The target was an M67 family peptidase from Myxococcia.

Target sequence: MSSLRPRQVRPSGHTLVLTAPARDAIEWHARQGYPHEVVGILAGAPGRVEVVQPLDNLDAERPGDRYRVDGLALMRAEQALERQGLAIIGYYHSHPDHPAMYSDTDRDLALPNMAYLITAVAGGQPPTIVGHRCWRLAEDRSEMTEDTLVLPDR

Starting minibinder sequence: MTEKEKRILRFAEEFAEEYPKEAELLIEVYRQILEEIPPEEREEILEEHFKWYVKRMKDGPPQLRRYLERAYRELFLQ

Co-folded model of the target and the binder:
């Protein structure tokens, strides 16, 4: 038995609901950014994403395997959302041509108690949304656990 | 650099030694502030960012949360 198998996925016990406008905005951003990773903020009510705020990916010129965000811009964007009465639920980023699975980097940089939505987008004309998965840092930071994701009805 | 700024930087170095993963974002932003923000605005923005950071760590490990809340008081509320 090999210990090099893909990491086990444990449920977080949390549910994340995407509203239709939020899902549409995330998917549009992911397609527009292909083949680069895009990133942004998830906001709304606890557990329910109503608004998304795109952020600039400072590493956009690199191959689509990483992203980086200006920390002051992040703080200010979150503050602006909170002044509107929205809670910061977490963040999203896209994985061009890769599964919606978190990386070691995603885990190592994750903030506690935040949702991390990953949107897999595949090449094509136009780029195609493959799917969404949502992750959350375990308390001991050793892994990310998976939220139950509720997507809007058609 | 002001004495308060020096204390904040010493805290950041000590924090990174004890909590290297948790400190990564904080350290990066503090360097950015010192490089890009005019000197007369730095202390306010450093305090604003630290307060925001502590808020994000609210539901993290209780020992870390207490450590950061105490540090905030010592660095910014005296």
């Amino acid at each position: 038995m090999s210990s090099l198998r893909p990491r086990q996925v444990r449920p977080s016990g949390h549910t994340l609901v995407l509203t239709a406008p939020a899902r549409d905005a995330i998917e549009w951003h992911a397609r527009q950014g292909y083949p680069h990773e895009v990133v942004g903020i998830l906001a709304g009510a606890p557990g329910r994403v109503e608004v998304v705020q795109p952020l600039d990916n400072l590493d956009a010129e690199r191959p689509g395997d990483r992203y980086r965000v200006d920390g002051l811009a992040l703080m200010r964007a979150e503050q602006a959302l909170e002044r509107q009465g929205l809670a910061i639920i977490g963040y999203y980023h896209s994985h061009p041509d890769h599964p919606a699975m978190y990386s070691d980097t995603d885990r190592d940089l994750a903030l506690p108690n935040m949702a991390y939505l990953i949107t897999a987008v595949a090449g094509g004309q136009p780029p195609t949304i493959v799917g969404h998965r949502c992750w959350r840092l375990a308390e001991d930071r050793s892994e990310m656990t998976e939220d139950t994701l509720v997507l809007p009805d058609r | 650099m002001t004495e308060k700024e020096k204390r904040i930087l010493r805290f950041a170095e000590e924090f990174a030694e004890e909590y290297p993963k948790e400190a990564e974002l904080l350290i990066e932003v503090y360097r950015q502030i010192l490089e890009e923000i005019p000197p007369e605005e730095r202390e306010e923005i450093l305090e604003e960012h630290f307060k925001w950071y502590v808020k994000r760590m609210k539901d993290g490990p209780p020992q870390l949360r207490r450590y950061l809340e105490r540090a905030y008081r010592e660095l910014f509320l005296q």

All structures and effects described here are model predictions, and none was tested experimentally.

## Candidate 1

Lys21Glu + Gly60Val decreased predicted affinity. Lys21, in the binder's second helix, had formed a salt bridge with target Asp108, whereas glutamate barely reached it. Placing one acid near another probably contributed, although loop residue Val60, which grazed target Pro112 as glycine had, could share the blame. Binder Arg56 also lost its salt bridges to target Glu78 and Glu82. The starting design remained the template.

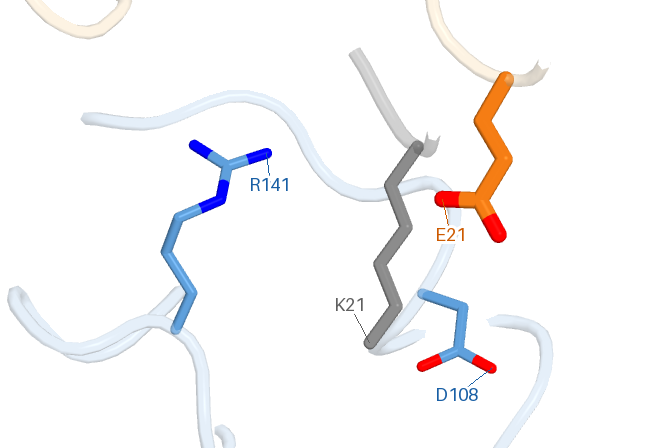
Lys21Glu is shown with target Asp108 and Arg141, with the old side chain in gray, the new one in orange and target residues in blue. Dashes in these pictures mark polar contacts in a single prediction; a bond that most other predictions lack is treated as absent in the text.

## Candidate 2

With Gln32Leu + Trp52Lys + Lys55Asn, computed binding went down sharply. In the template, second-helix Gln32 hydrogen-bonded to target Asp70 and lay against Leu72. On the binder's third helix, Trp52 covered target Leu74 and Met75 and hydrogen-bonded to Glu78, while Lys55 paired with target Glu82. The replacements removed a polar amide, a broad aromatic surface and a positive charge at once. The complex could not be modelled reliably, so the individual costs were unclear.

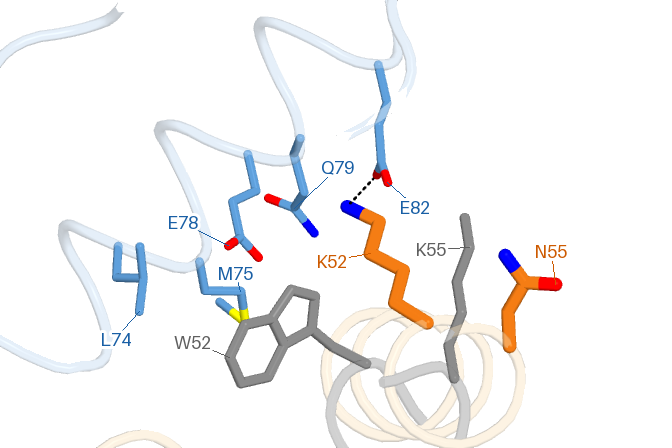
Trp52Lys and Lys55Asn are shown with target Leu74, Met75, Glu78, Gln79 and Glu82.

## Candidate 3

Glu48Asp was expected to give a weaker binder. From the third helix, Glu48 had rested against target Met75 and hydrogen-bonded to Gln79. Aspartate kept the charge but, being one carbon shorter, hardly met either, which suggested that reach mattered here. Binder Arg56 also traded its salt bridge with target Glu82 for a hydrogen bond to Tyr91.

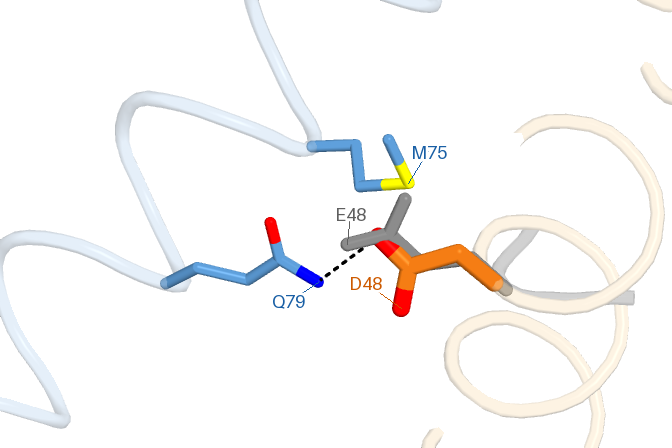
Glu48Asp is shown with target Met75 and Gln79.

## Candidate 4

Predicted affinity fell steeply for Gln32Phe + Lys55Trp. Both mutations put bulky rings where polar side chains had met target acids. Phenylalanine could not reproduce the hydrogen bond to Asp70, nor tryptophan the salt bridge to Glu82. Lost polar pairing or crowding may have been responsible, but no dependable binding geometry emerged to tell them apart.

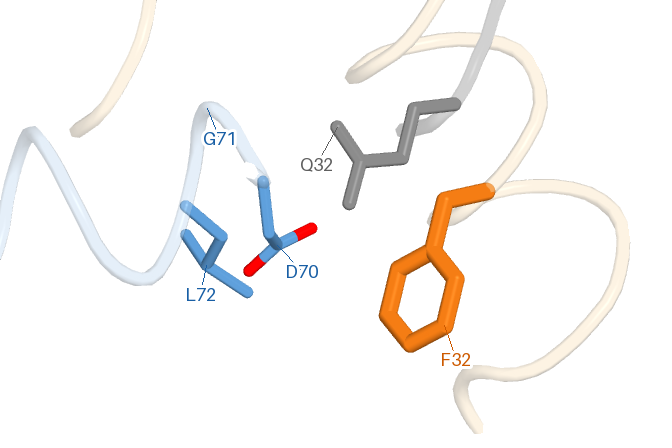
Gln32Phe is shown with target Asp70, Gly71 and Leu72.

## Candidate 5

Gln32Val + Glu48Thr + His49Met was expected to be a much weaker binder. Val32 still lay against target Leu72 but lost the hydrogen bond to Asp70. Thr48, short like the earlier aspartate, only brushed target Met75 and Gln79, while neighbouring Met49 preserved the histidine's contact with Met75. Binder Val29, Arg56 and Met57 lost contacts too. Retaining some nonpolar packing apparently could not offset these losses.

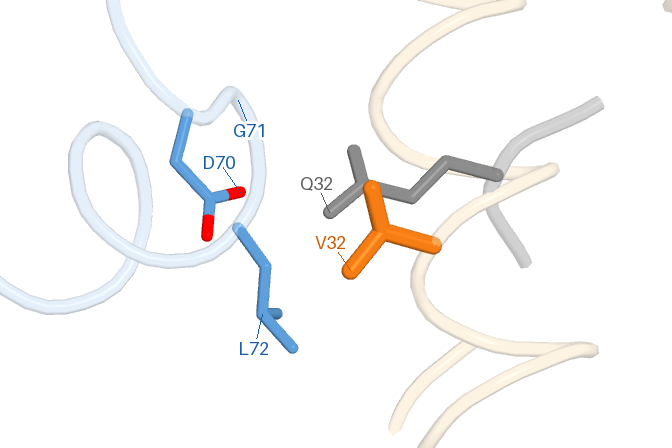
Gln32Val is shown with target Asp70, Gly71 and Leu72.

## Candidate 6

Glu24Lys + Tyr67Glu increased predicted affinity, and this candidate became the template. In the second helix, Glu24 had only skimmed target Leu109, whereas lysine settled against it, plausibly using the long hydrocarbon part of its side chain. Position 67, in the fourth helix, had no lasting target contact in either form. The new packing offered an explanation, but neither mutation was tested alone.

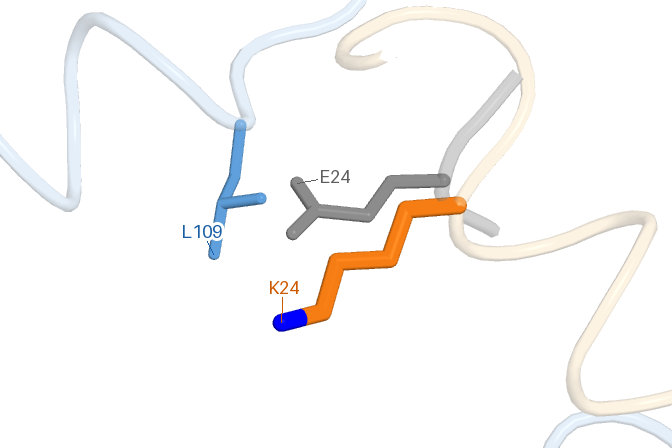
Glu24Lys is shown with target Leu109.

## Candidate 7

Computed binding went up with Leu46Phe, which was carried into the template. Neither leucine nor phenylalanine at this third-helix position made steady contact with the target, so the contacts did not explain the gain. The larger ring may have helped support the binder's own fold.

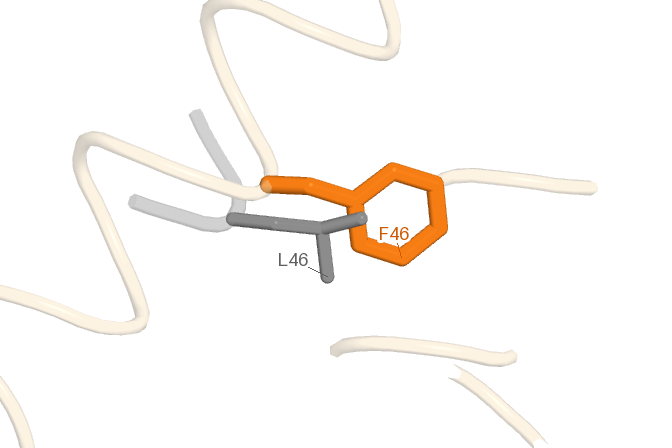
Leu46Phe is shown with no target residue close enough to be drawn.

## Candidate 8

Leu9Met + His49Ala + Met57Gln was expected to be a stronger binder and became the template. Position 9, in the first helix, stayed off the interface. On the third helix, Ala49 gave up most of the histidine's contact with target Met75, and Gln57 most of the methionine's contact with target Leu111. Meanwhile, binder Gln32 gained hydrogen bonds to the backbone of target Gly71 and Leu72. A smaller residue at 49 may have let the binder seat differently, though its contribution was not isolated.

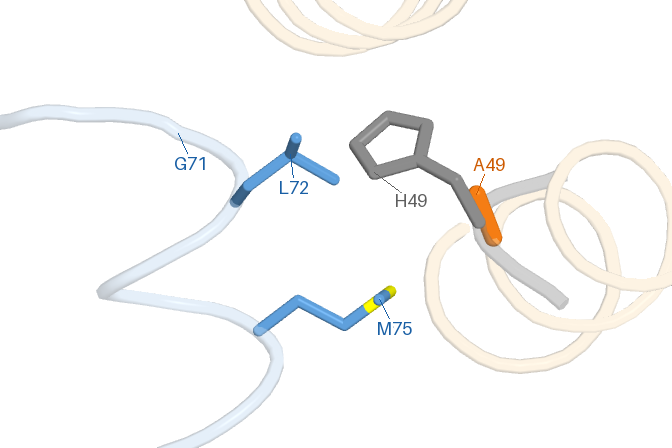
His49Ala is shown with target Gly71, Leu72 and Met75.

## Candidate 9

Arg7Glu + Tyr72Phe left predicted affinity essentially unchanged, and the template was retained. One mutation reversed a charge in the binder's first helix, and the other removed a hydroxyl in its fourth. Neither position engaged the target consistently before or after, in keeping with the neutral result.

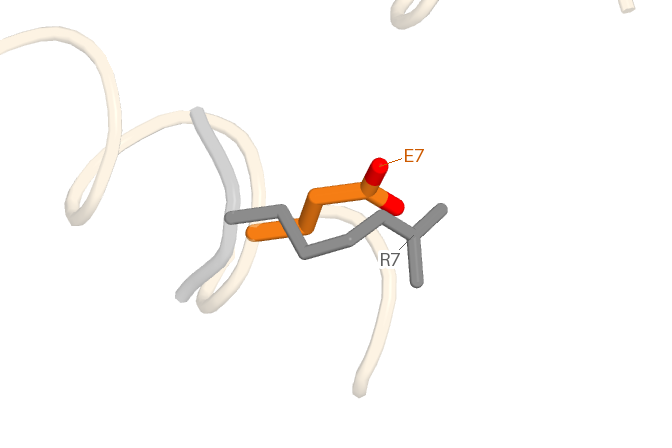
Arg7Glu is shown with no target residue near enough to appear.

## Candidate 10

For Leu25Met + Lys55Ala + Arg56Phe, computed binding dropped a long way. Second-helix residue 25 shifted its contact from target Leu74 to Leu111, and Ala55 lost the salt bridge to target Glu82. Arg56 had paired with target Glu78, hydrogen-bonded to Tyr91 and leaned on Leu111. Phenylalanine nestled against Tyr91, Leu111 and Met114 but supplied neither polar interaction. The extra hydrophobic contact was probably a poor exchange for positive charges facing the acidic side of the target helix.

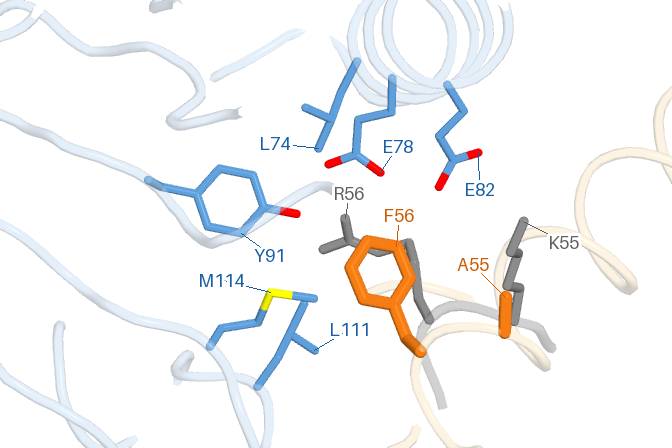
Arg56Phe and Lys55Ala are shown with target Leu74, Glu78, Glu82, Tyr91, Leu111 and Met114.

## Candidate 11

Gln57Met, which restored the starting residue, made no clear difference to computed binding. Both side chains only grazed target Leu111, so the template kept glutamine. This suggested that the predicted gain in candidate 8 owed more to Leu9Met, His49Ala or both.

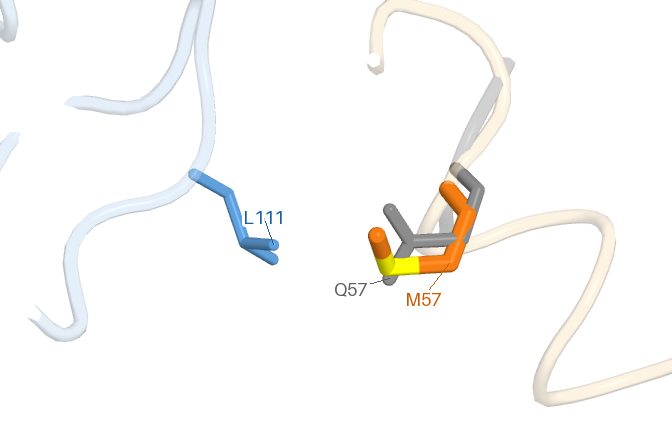
Gln57Met is shown with target Leu111.

## Candidate 12

Glu22Phe + Lys55Met + Arg56Tyr greatly decreased predicted affinity. Second-helix Glu22 had no persistent target contact in the template, but Lys55 and Arg56 formed the salt bridges to target Glu82 and Glu78. Methionine and tyrosine offered length and bulk without charge. The binder's placement was too uncertain to assign new contacts, but the outcome again suggested that this patch favored basic partners.

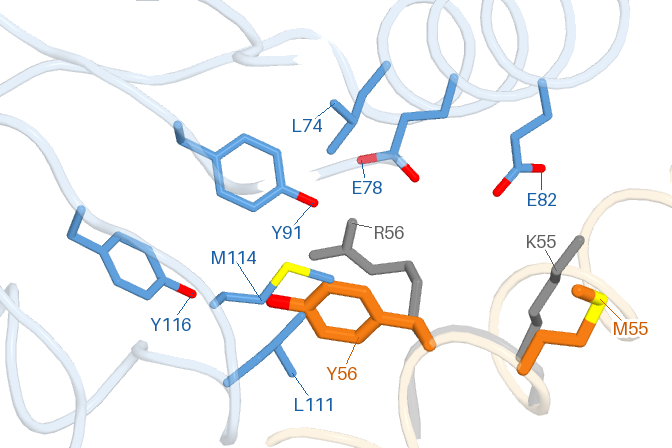
Arg56Tyr and Lys55Met, with the variant laid onto the template's pose, are shown near target Glu78, Glu82, Tyr91 and Leu111.

## Candidate 13

Lys21Arg + Gly60Val was expected to bind far more weakly. Arginine still lay against target Asp108 and added hydrogen bonds to the backbone of Arg107, Asp108 and Ala110. However, it lost the lysine's salt bridge and came near the like charge of target Arg141. Val60 lost the glycine's faint contact with target Pro112, and binder Arg56 slipped off target Leu111. Because candidate 1 also carried Gly60Val, a stiffer binder loop and the missing Asp108 salt bridge were both possible causes of the two declines.

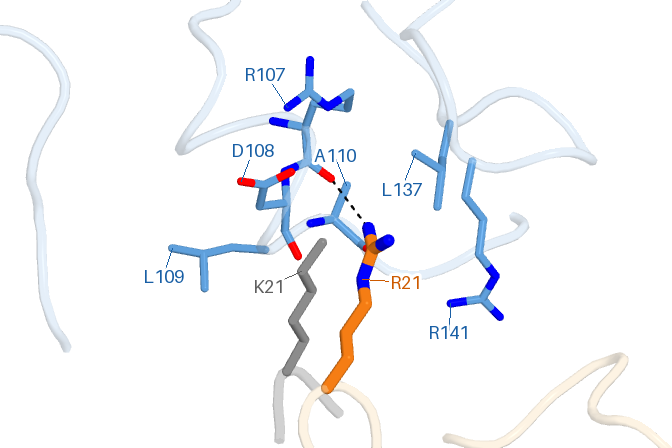
Lys21Arg is shown with target Arg107, Asp108, Ala110 and Arg141.

## Candidate 14

Computed binding held roughly level with Glu28Lys, which was not adopted. Second-helix Glu28 had paired with target Arg68 in the starting design but had no steady partner in this template. Lysine hydrogen-bonded to the backbone of target Val69 while approaching the positive Arg68, and these effects may have cancelled. Target Leu72 also gained contact with binder Ile37 and lost it with binder Val29.

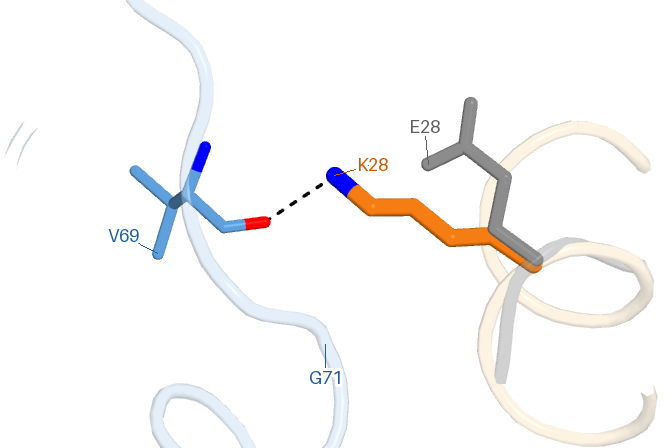
Glu28Lys is shown with target Val69 and Gly71.

## Candidate 15

With Gln32Met + Ala49Leu + Asp59Leu, predicted affinity decreased markedly. Methionine lacked the amide through which Gln32 hydrogen-bonded to target Asp70, Gly71 and Leu72. Leu49 added bulk beside target Met75, and Leu59 removed the loop carboxylate that had hydrogen-bonded to target Asn113. No trustworthy arrangement of the complex was found, so the loss of these polar anchors was only a plausible cause.

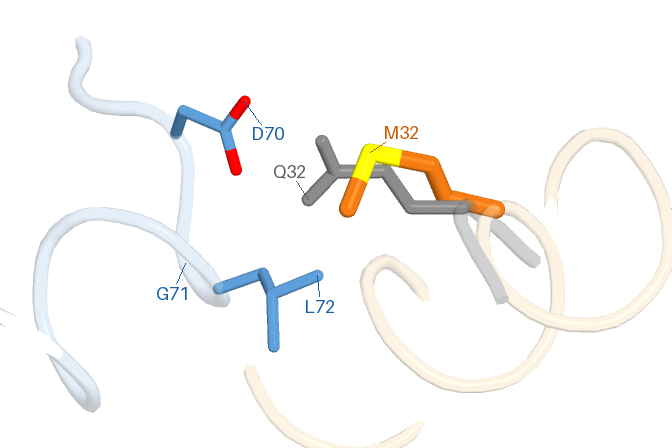
Gln32Met is shown with target Asp70, Gly71 and Leu72.

## Candidate 16

Glu36Gly + Gln57Arg + Asp59Asn sent computed binding down substantially. Gly36 removed a negative charge near target Asp70, but glycine may also have loosened the binder's second helix. Arg57 made fuller contact with target Leu111, while Asn59 stayed against target Pro112 and lost both packing and hydrogen bonding with Asn113. Binder Lys21 also stopped packing against target Asp108, and Gln32 lost its bond to the target Gly71 backbone. These scattered losses probably outweighed the local gains.

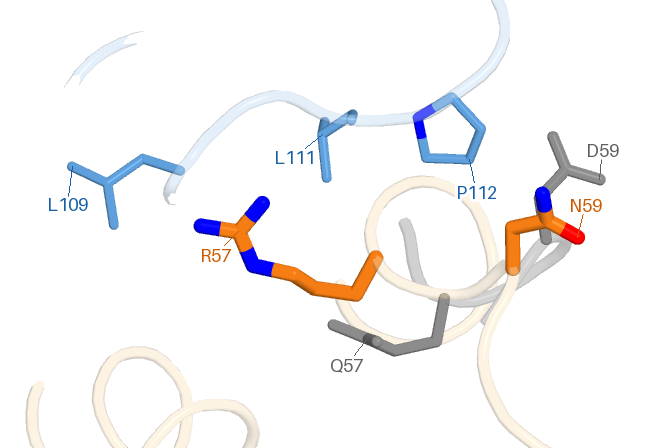
Asp59Asn and Gln57Arg, with the old binder laid onto the new pose, are shown with target Leu109, Leu111 and Pro112.

## The final design and the target's preferences

Candidate 8 was the best design overall, carrying Leu9Met + Glu24Lys + Leu46Phe + His49Ala + Met57Gln + Tyr67Glu. It was expected to be a much stronger binder than the starting design, and its interface was modelled with confidence.

Final sequence: MTEKEKRIMRFAEEFAEEYPKEAKLLIEVYRQILEEIPPEEREEIFEEAFKWYVKRQKDGPPQLRRELERAYRELFLQ

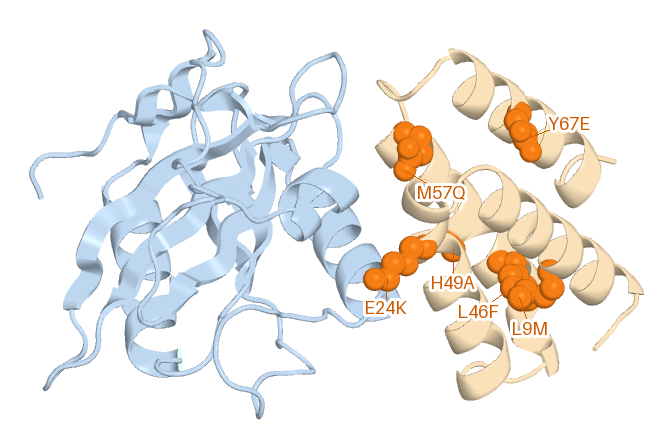
The final complex is shown with the target in pale blue, the binder in pale orange and the side chains that differ from the start as orange spheres.

The predictions favored a nonpolar centre bordered by well-matched polar groups. Binder Leu25, Val29 and Trp52 covered the target helix at Gly71, Leu72, Leu74 and Met75. Around them, the preferred arrangement had a glutamine amide at 32 for target Asp70 and the adjoining backbone, and glutamate at 48, long enough to reach target Gln79. Basic side chains at 55 and 56 met target Glu82 and Glu78, Lys21 paired with target Asp108, and Asp59 hydrogen-bonded to target Asn113. Most of these preferences were inferred from combined mutations, with only position 48 tested alone.

The predicted gains came from outside these anchors: Phe46 by itself, and Lys24 and a small residue at 49 in combination with other mutations. Positions 7, 28, 57 and 72 tolerated the swaps made in candidates 9, 11 and 14. The predictions argued against hydrophobic replacements at 32, removing the positive charges at 55 and 56, shortening Glu48 and, less certainly, replacing Lys21, Trp52, Asp59 or Gly60.